# Minibinder interface with a TnsA endonuclease N-terminal domain-containing protein

Target, from Burkholderiales (possibly one domain of the protein): MLEWRLDNADIREQFPLDRDISLEIAHEIGVPHPYYPGTNVPCVMTLDFLVTRIVDGQEVLKAYSVKEQKALTPEVVARLEIEHAICSGMGLSYDLIIKERLPHAKVRNLLWIRKAQLEPDAAEAYPGFYEEHQSRMVQDLAATSFSGSLVDYCTNYDRRCSVDAGTGMRVARMLLANRALSMDLNNPRPERAPLASFQLSAVPGRLRAVGGA

Starting minibinder, 75 residues: GLSLREQVDELAKQRAEKKVTIREAIARLKRILRDYHGGSYSSREMFDAFQLFQRLSEKHKKKLRRRRRRGEFRR

A model of the two together, with the target as the first chain:
């Protein structure tokens, strides 16, 4: 989600804060510092995400915490206040993201696309197999008048190219990931969407996967 | 002039010795960056300096703990 919205300069996850720093800040702002359950050991606090964007040619950092709504206990809110105070001191923007407010279909589709990039290359029939088929599918889509769904096209592609079932769909997801192919990310069933609803792009862009660091 | 790393290292030493509060240390870090970069700095430069400051502060705290273990605490 963040990588699609943020122009993809960089994302870092779980950046640790020195306990000495978080303890002192908690004291200054008058909130309790979290401790490991059943102990007197202060927790090591982390910033969930640090995102770099390019704005007017300059790198701008923003911090995010991501929480489920029901996880917002007084203890968690105190942690968020400490994180906010540290970010404010450094001049960093800080926002809270509630998981339940994220667009469900868009998140699922971005994860579905990313999984095609993250699966091991060990599944390749030979080195460069998926690179070859990405190029081939782009050319095929540019020349096609196929009237079925994405899954129907990919099934047909598998048979025409004598590749294992599922290969075409994985190649299509790779094209979506590098933005050679585009779709409506809010579509709840992209596999069954008409092929005509997808668009080819000449822009050789690569999208960073959600959660990259 | 001192390098950026040398300036941040001295600040981290003072922080590890508790000679400055964390708020004071952050304010000094901003001044170091502003002076080093000729009047302004990006949020990325501030974050990188803070990360360096944390690492160097932990390094200095470890040295102090080792000296206490060896009976060198009187210094």
């Amino acid at each position: 989600m963040l990588e699609w919205r943020l122009d993809n300069a960089d994302i870092r996850e779980q950046f640790p804060l020195d306990r000495d720093i978080s303890l002192e800040i908690a004291h200054e702002i008058g909130v309790p510092h979290p401790y490991y359950p059943g102990t007197n050991v202060p927790c090591v606090m982390t910033l969930d995400f640090l995102v770099t964007r390019i704005v007017d040619g300059q790198e701008v950092l923003k911090a995010y915490s991501v929480k489920e709504q029901k996880a917002l206990t007084p203890e968690v809110v105190a942690r968020l206040e400490i994180e906010h105070a540290i970010c404010s001191g450094m001049g960093l923007s800080y926002d809270l993201i509630i998981k339940e407010r994220l667009p469900h279909a868009k998140v699922r589709n971005l994860l579905w696309i990313r999984k095609a990039q993250l699966e091991p290359d060990a599944a390749e029939a030979y080195p460069g197999f998926y690179e070859e088929h990405q190029s081939r599918m782009v050319q095929d889509l540019a020349a096609t008048s196929f009237s079925g769904s994405l899954v129907d096209y990919c099934t047909n592609y598998d048979r025409r190219c004598s590749v294992d079932a599922g290969t075409g769909m994985r190649v299509a997801r790779m094209l979506l990931a590098n933005r050679a192919l585009s779709m409506d990310l809010n579509n709840p069933r992209p596999e069954r969407a008409p092929l005509a609803s997808f668009q080819l792009s000449a822009v050789p862009g690569r999208l960073r996967a959600v959660g990259g660091a | 002039g001192l390098s950026l790393r040398e300036q941040v290292d001295e600040l981290a030493k003072q922080r590890a010795e508790k000679k400055v509060t964390i708020r004071e240390a952050i304010a000094r870090l901003k001044r170091i960056l502003r002076d080093y970069h000729g009047g302004s700095y990006s949020s990325r430069e501030m974050f990188d300096a803070f990360q360096l400051f944390q690492r160097l502060s932990e390094k200095h705290k470890k040295k102090l703990r080792r000296r206490r273990r060896r009976g060198e605490f009187r210094r």

The target site has a hydrophobic patch (F15, L17, I21, I25, L50, L61, M90), an acidic stretch (D18, D20, E24, E28) and strands bearing R12 and E59. The binder meets it mainly through helices 2 and 3.

All structures and outcomes here are inferred from computation, not measured. Each round changes the binder's parent sequence, the best design so far, and is compared with it.

## The target helices and their flanks

Round 1 makes I22->M/S43->A. In helix 2, binder I22 rests against target I21, E24 and I25; in helix 3, binder S43 hydrogen-bonds to the target's L61 backbone. The pair is predicted to be strongly affinity-reducing and is dropped. No reliable pose emerges, so neither change can be singled out.

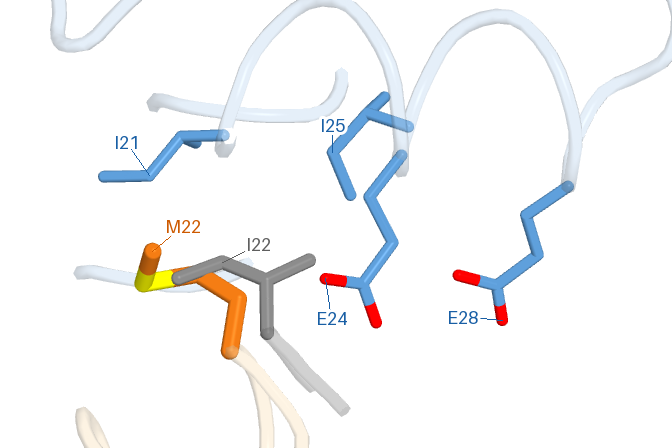
I22->M beside target I21, E24, I25 and E28, with the old side chain gray, the new one orange and target residues blue. Dashes in these pictures mark polar contacts in a single prediction; a bond that most other predictions lack is treated as absent in the text.

Round 2 makes K61->R in helix 3, where the lysine forms salt bridges with target D18 and D20. Predicted affinity comes out far ahead, and this becomes the parent sequence. Arginine keeps the bridges and also lies against D20, while binder F53 gains contact with target I21. The broad guanidinium group probably suits the neighboring carboxylates better than lysine's compact amine.

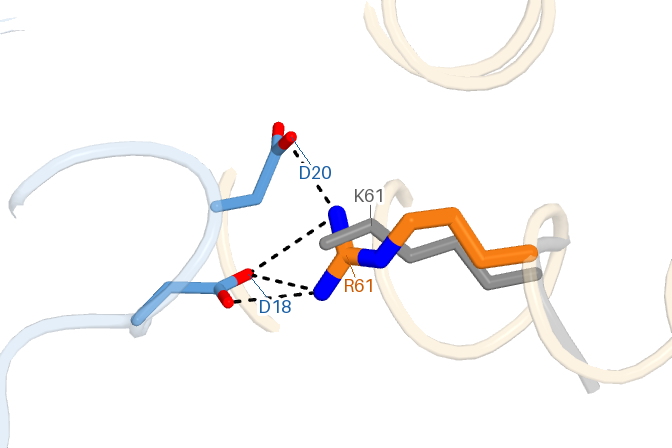
K61->R with target D18 and D20.

Round 3 makes K30->T/S43->W. Binder K30, in helix 2, touches target M90 and hydrogen-bonds to the G89 backbone; binder S43 bonds to the target's L61 backbone. The binder is expected to bind far more loosely, and the parent sequence stays. The complex cannot be placed with confidence. Threonine may lack the reach, or tryptophan the room.

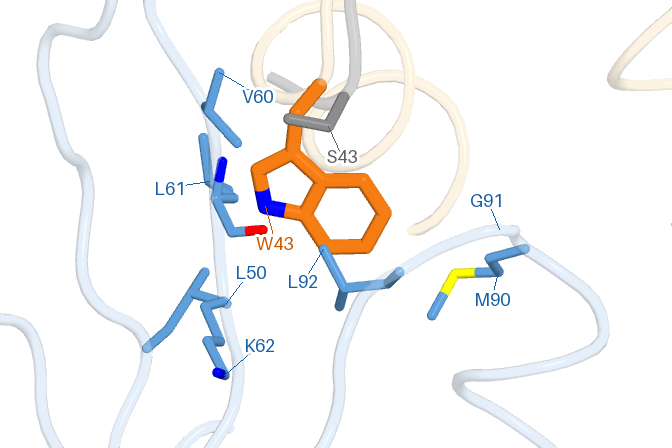
S43->W laid onto the earlier pose, near target V60, L61, G91 and L92.

Round 4 makes I26->F/E58->I. Binder I26, in helix 2, only grazes target G89 and M90, and binder E58, in helix 3, sits near the like charge of target D18. Modelled binding improves, and both changes carry forward. F26 settles against target G89 and I58 against D18, while binder F50 gains target F15 and L17. Better filling, relief of repulsion or both could be responsible.

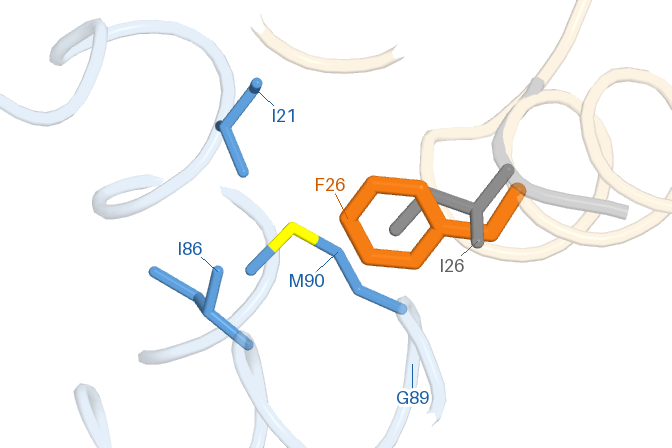
I26->F among target I21, I86, G89 and M90.

## The acidic stretch and hydrophobic patch

Round 5 makes R15->W/F47->Y. Binder R15, in helix 1, forms salt bridges with target D20 and E24; binder F47, in helix 3, nestles among target F15, L50 and L61. The pair is computed to be affinity-reducing and is not kept. W15 lies over target D20, I21 and E24, and Y47 keeps the old ring's neighbors, but binder K18 loses its bridge to target D20. Lost charge pairing or a partly buried hydroxyl may be the cost.

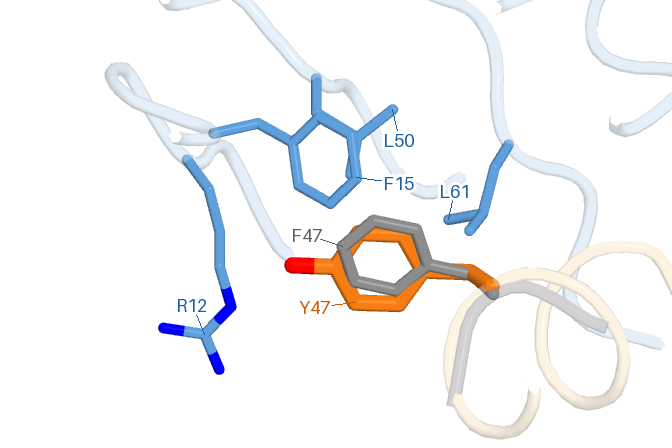
F47->Y with target R12, F15, L50 and L61.

Round 6 makes I22->R/R44->Y. Binder I22 covers target I21, E24 and I25. Binder R44, in helix 3, pairs with target E59, hydrogen-bonds to T52, touches L61 and lies near the like-charged R12. Predicted affinity falls far behind the parent sequence, which stays. The binder adopts another pose, with R22 just brushing target S88 and Y44 hydrogen-bonding to target R12. A charge facing the target's isoleucines could explain the move.

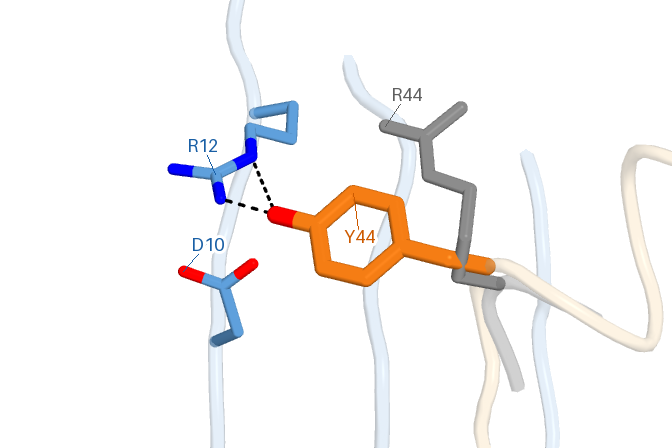
R44->Y near target D10 and R12, with the old binder laid onto the new pose.

Round 7 makes R15->H/I22->F, replacing the arginine that bridges target D20 and E24 and the isoleucine against target I21, E24 and I25. The binder is predicted to bind much more loosely, so neither is kept. H15 offers only a hydrogen bond to target E24. F22 still meets target I21 and I25, but binder K30 and M46 lose their packing with target M90. Mostly neutral histidine may pair poorly, and the bulkier ring may displace helix 2.

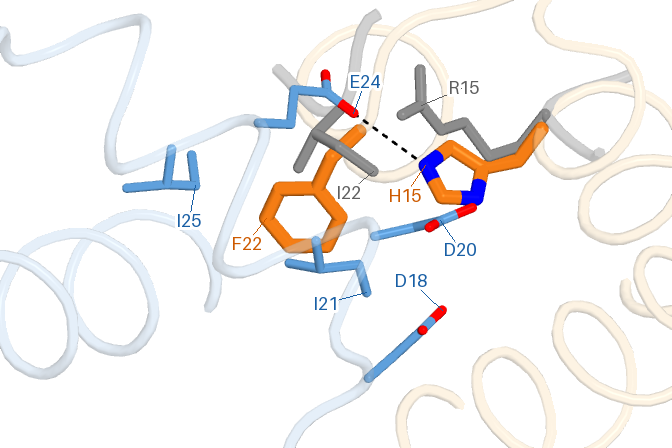
R15->H/I22->F with target D18, D20, I21, E24 and I25.

Round 8 makes Q54->M in helix 3. The glutamine hydrogen-bonds to the backbone of target P16 and D18 and touches L17, D18 and I21. Modelled binding is sharply reduced, and glutamine stays. Methionine keeps that packing and adds target F15, but the hydrogen bonds vanish. Extra hydrophobic contact apparently cannot replace an amide that satisfies the loop's backbone.

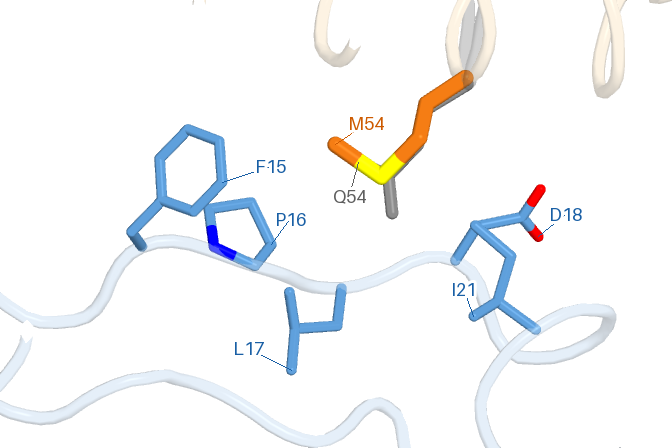
Q54->M with target F15, P16, L17, D18 and I21.

Round 9 makes F26->I/R61->K, restoring starting residues where the ring touches target G89 and the arginine bridges target D18 and D20. The reversion is predicted to be strongly affinity-reducing and is discarded. I26 meets target M90 and K61 keeps the bridges, but packing on target D20 goes, as does binder F53's contact with target I21. This mirrors round 2, suggesting that lysine accounts for at least some of the loss.

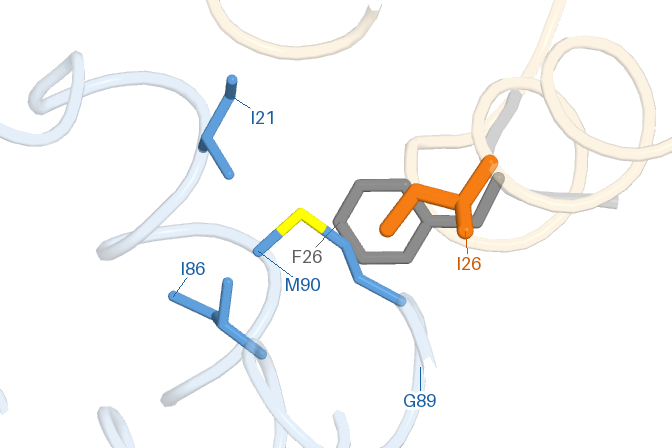
F26->I among target I21, I86, G89 and M90.

Round 10 makes K18->E/F53->Y. Binder K18, in a loop, pairs with target D20, and binder F53, in helix 3, leans on target I21. Computed affinity comes out far behind, leaving the parent sequence in place. E18 finds no lasting partner, while Y53 still touches target I21. Another negative charge beside the acidic stretch is a plausible cause, though the hydroxyl may contribute.

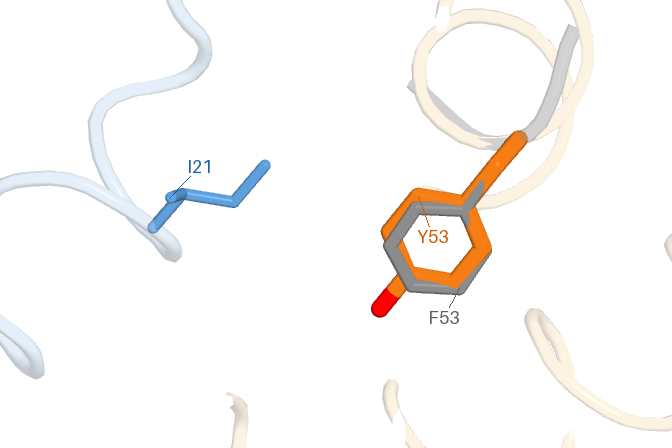
F53->Y against target I21.

## The strands and adjoining loops

Round 11 makes R44->N, replacing the arginine that contacts target T52, E59 and L61 near R12. The binder is expected to bind about as before, and the parent sequence is retained. Asparagine makes only a hydrogen bond to target E59. The lost contacts may matter little, or relief of repulsion from target R12 may offset them.

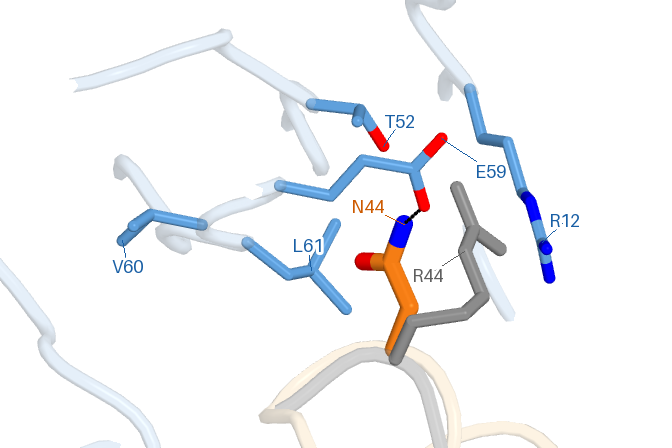
R44->N with target R12, T52, E59, V60 and L61.

Round 12 makes R15->K/Q54->I. The arginine bridges target D20 and E24, and the glutamine bonds to the target backbone at P16 and D18. Predicted binding is greatly reduced, and both changes are dropped. There is no dependable pose to interpret, though round 8 suggests that losing the amide could suffice.

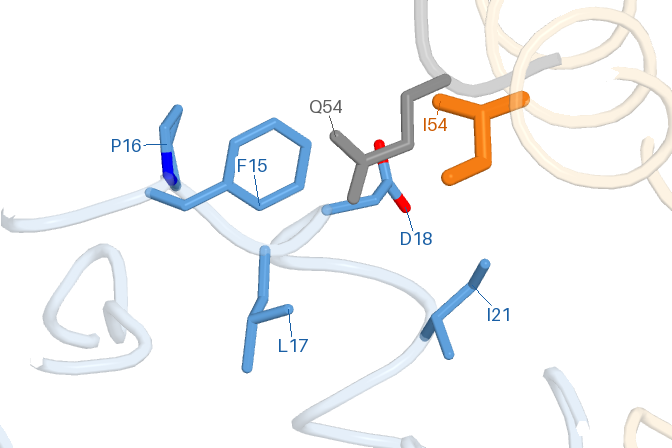
Q54->I with target F15, P16, L17, D18 and I21.

Round 13 makes S43->D/Q51->E in helix 3. The serine bonds to the target's L61 backbone; the glutamine hydrogen-bonds to target R12 and touches F15. The pair is predicted to be affinity-enhancing and enters the parent sequence. D43 keeps the backbone bond and fits against target L61 and L92, E51 forms a salt bridge with target R12, and binder F47 reaches target L92. Either the charge pair or the closer fit could supply the gain.

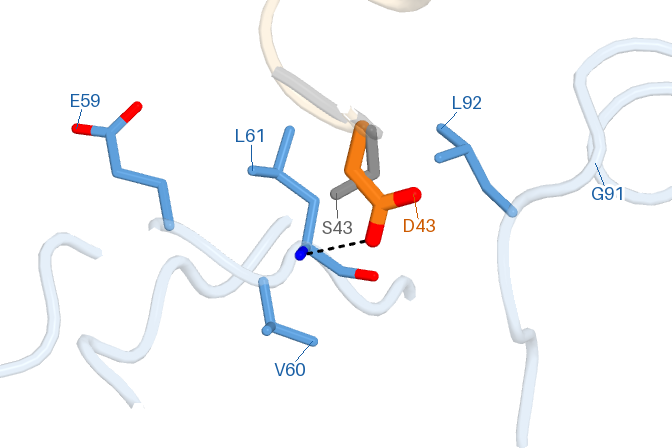
S43->D with target E59, V60, L61, G91 and L92.

## The charged rim and aromatic contacts

Round 14 makes R15->W/R61->K. These arginines bridge target D20 and E24, and D18 and D20, respectively. Modelled affinity comes out behind, so both stay. K61 preserves its bridges, while W15 merely rests on target D20, I21 and E24. Binder K18 again loses target D20, as in round 5, pointing to weaker charge pairing.

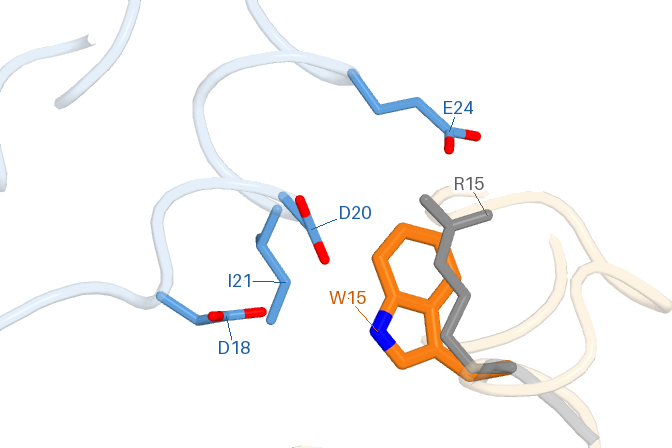
R15->W with target D18, D20, I21 and E24.

Round 15 makes F47->V/R61->F. The phenylalanine sits among target F15, L50, L61 and L92, and the arginine pairs with target D18 and D20. The binder is expected to bind far more loosely, and the variant is set aside. V47 only skims target R12, and F61 touches target D20 without a salt bridge. An underfilled patch and lost charge may both matter.

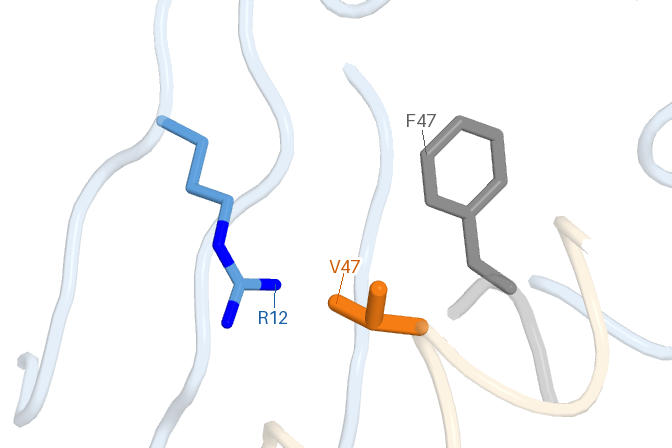
F47->V near target R12, with the old binder laid onto the new pose.

Round 16 makes D43->G/F53->I. The aspartate engages target L61 and L92, and the phenylalanine target I21. Computed binding is much reduced, and the parent sequence stands. G43 makes a backbone-to-backbone hydrogen bond with target E59 instead, and I53 has no stable contact. Glycine may loosen the helix, and isoleucine may lack the ring's reach.

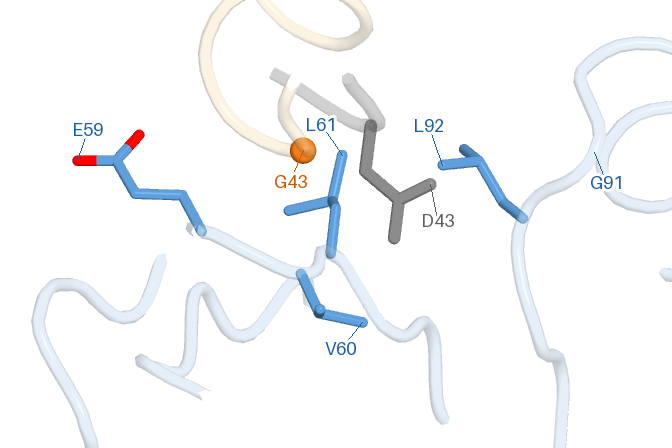
D43->G with target E59, V60, L61, G91 and L92.

## The whole interface

The best design carries I26->F/S43->D/Q51->E/E58->I/K61->R. It has a confidently modelled interface and is predicted to bind far better than the start.

Its sequence: GLSLREQVDELAKQRAEKKVTIREAFARLKRILRDYHGGSYSDREMFDAFELFQRLSIKHRKKLRRRRRRGEFRR

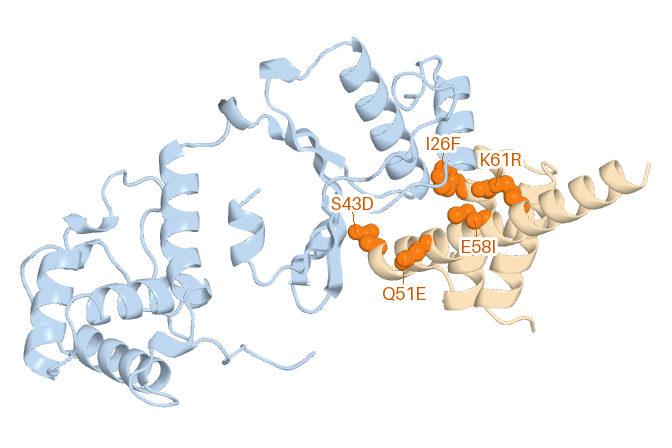
The final complex, with the target pale blue, the binder pale orange and side chains that differ from the start as orange spheres.

The predictions favor positive binder residues facing the acidic stretch: R15, K18 and especially R61, where arginine outperforms lysine. They also favor the amide of binder Q54 against the target's loop backbone. Among these preferences, only those at 54 and 61 rest on single changes.

Hydrophobic cover comes from binder I22, F26, F47 and F53, along with the untested M46 and F50. Toward the strands, binder D43 and E51 are favored as a pair, while position 44 tolerates asparagine. The predictions argue against acidic side chains near target D18 and D20, shrinking the binder's aromatic residues, and trading salt bridges to the acidic stretch or backbone hydrogen bonds for hydrophobic bulk.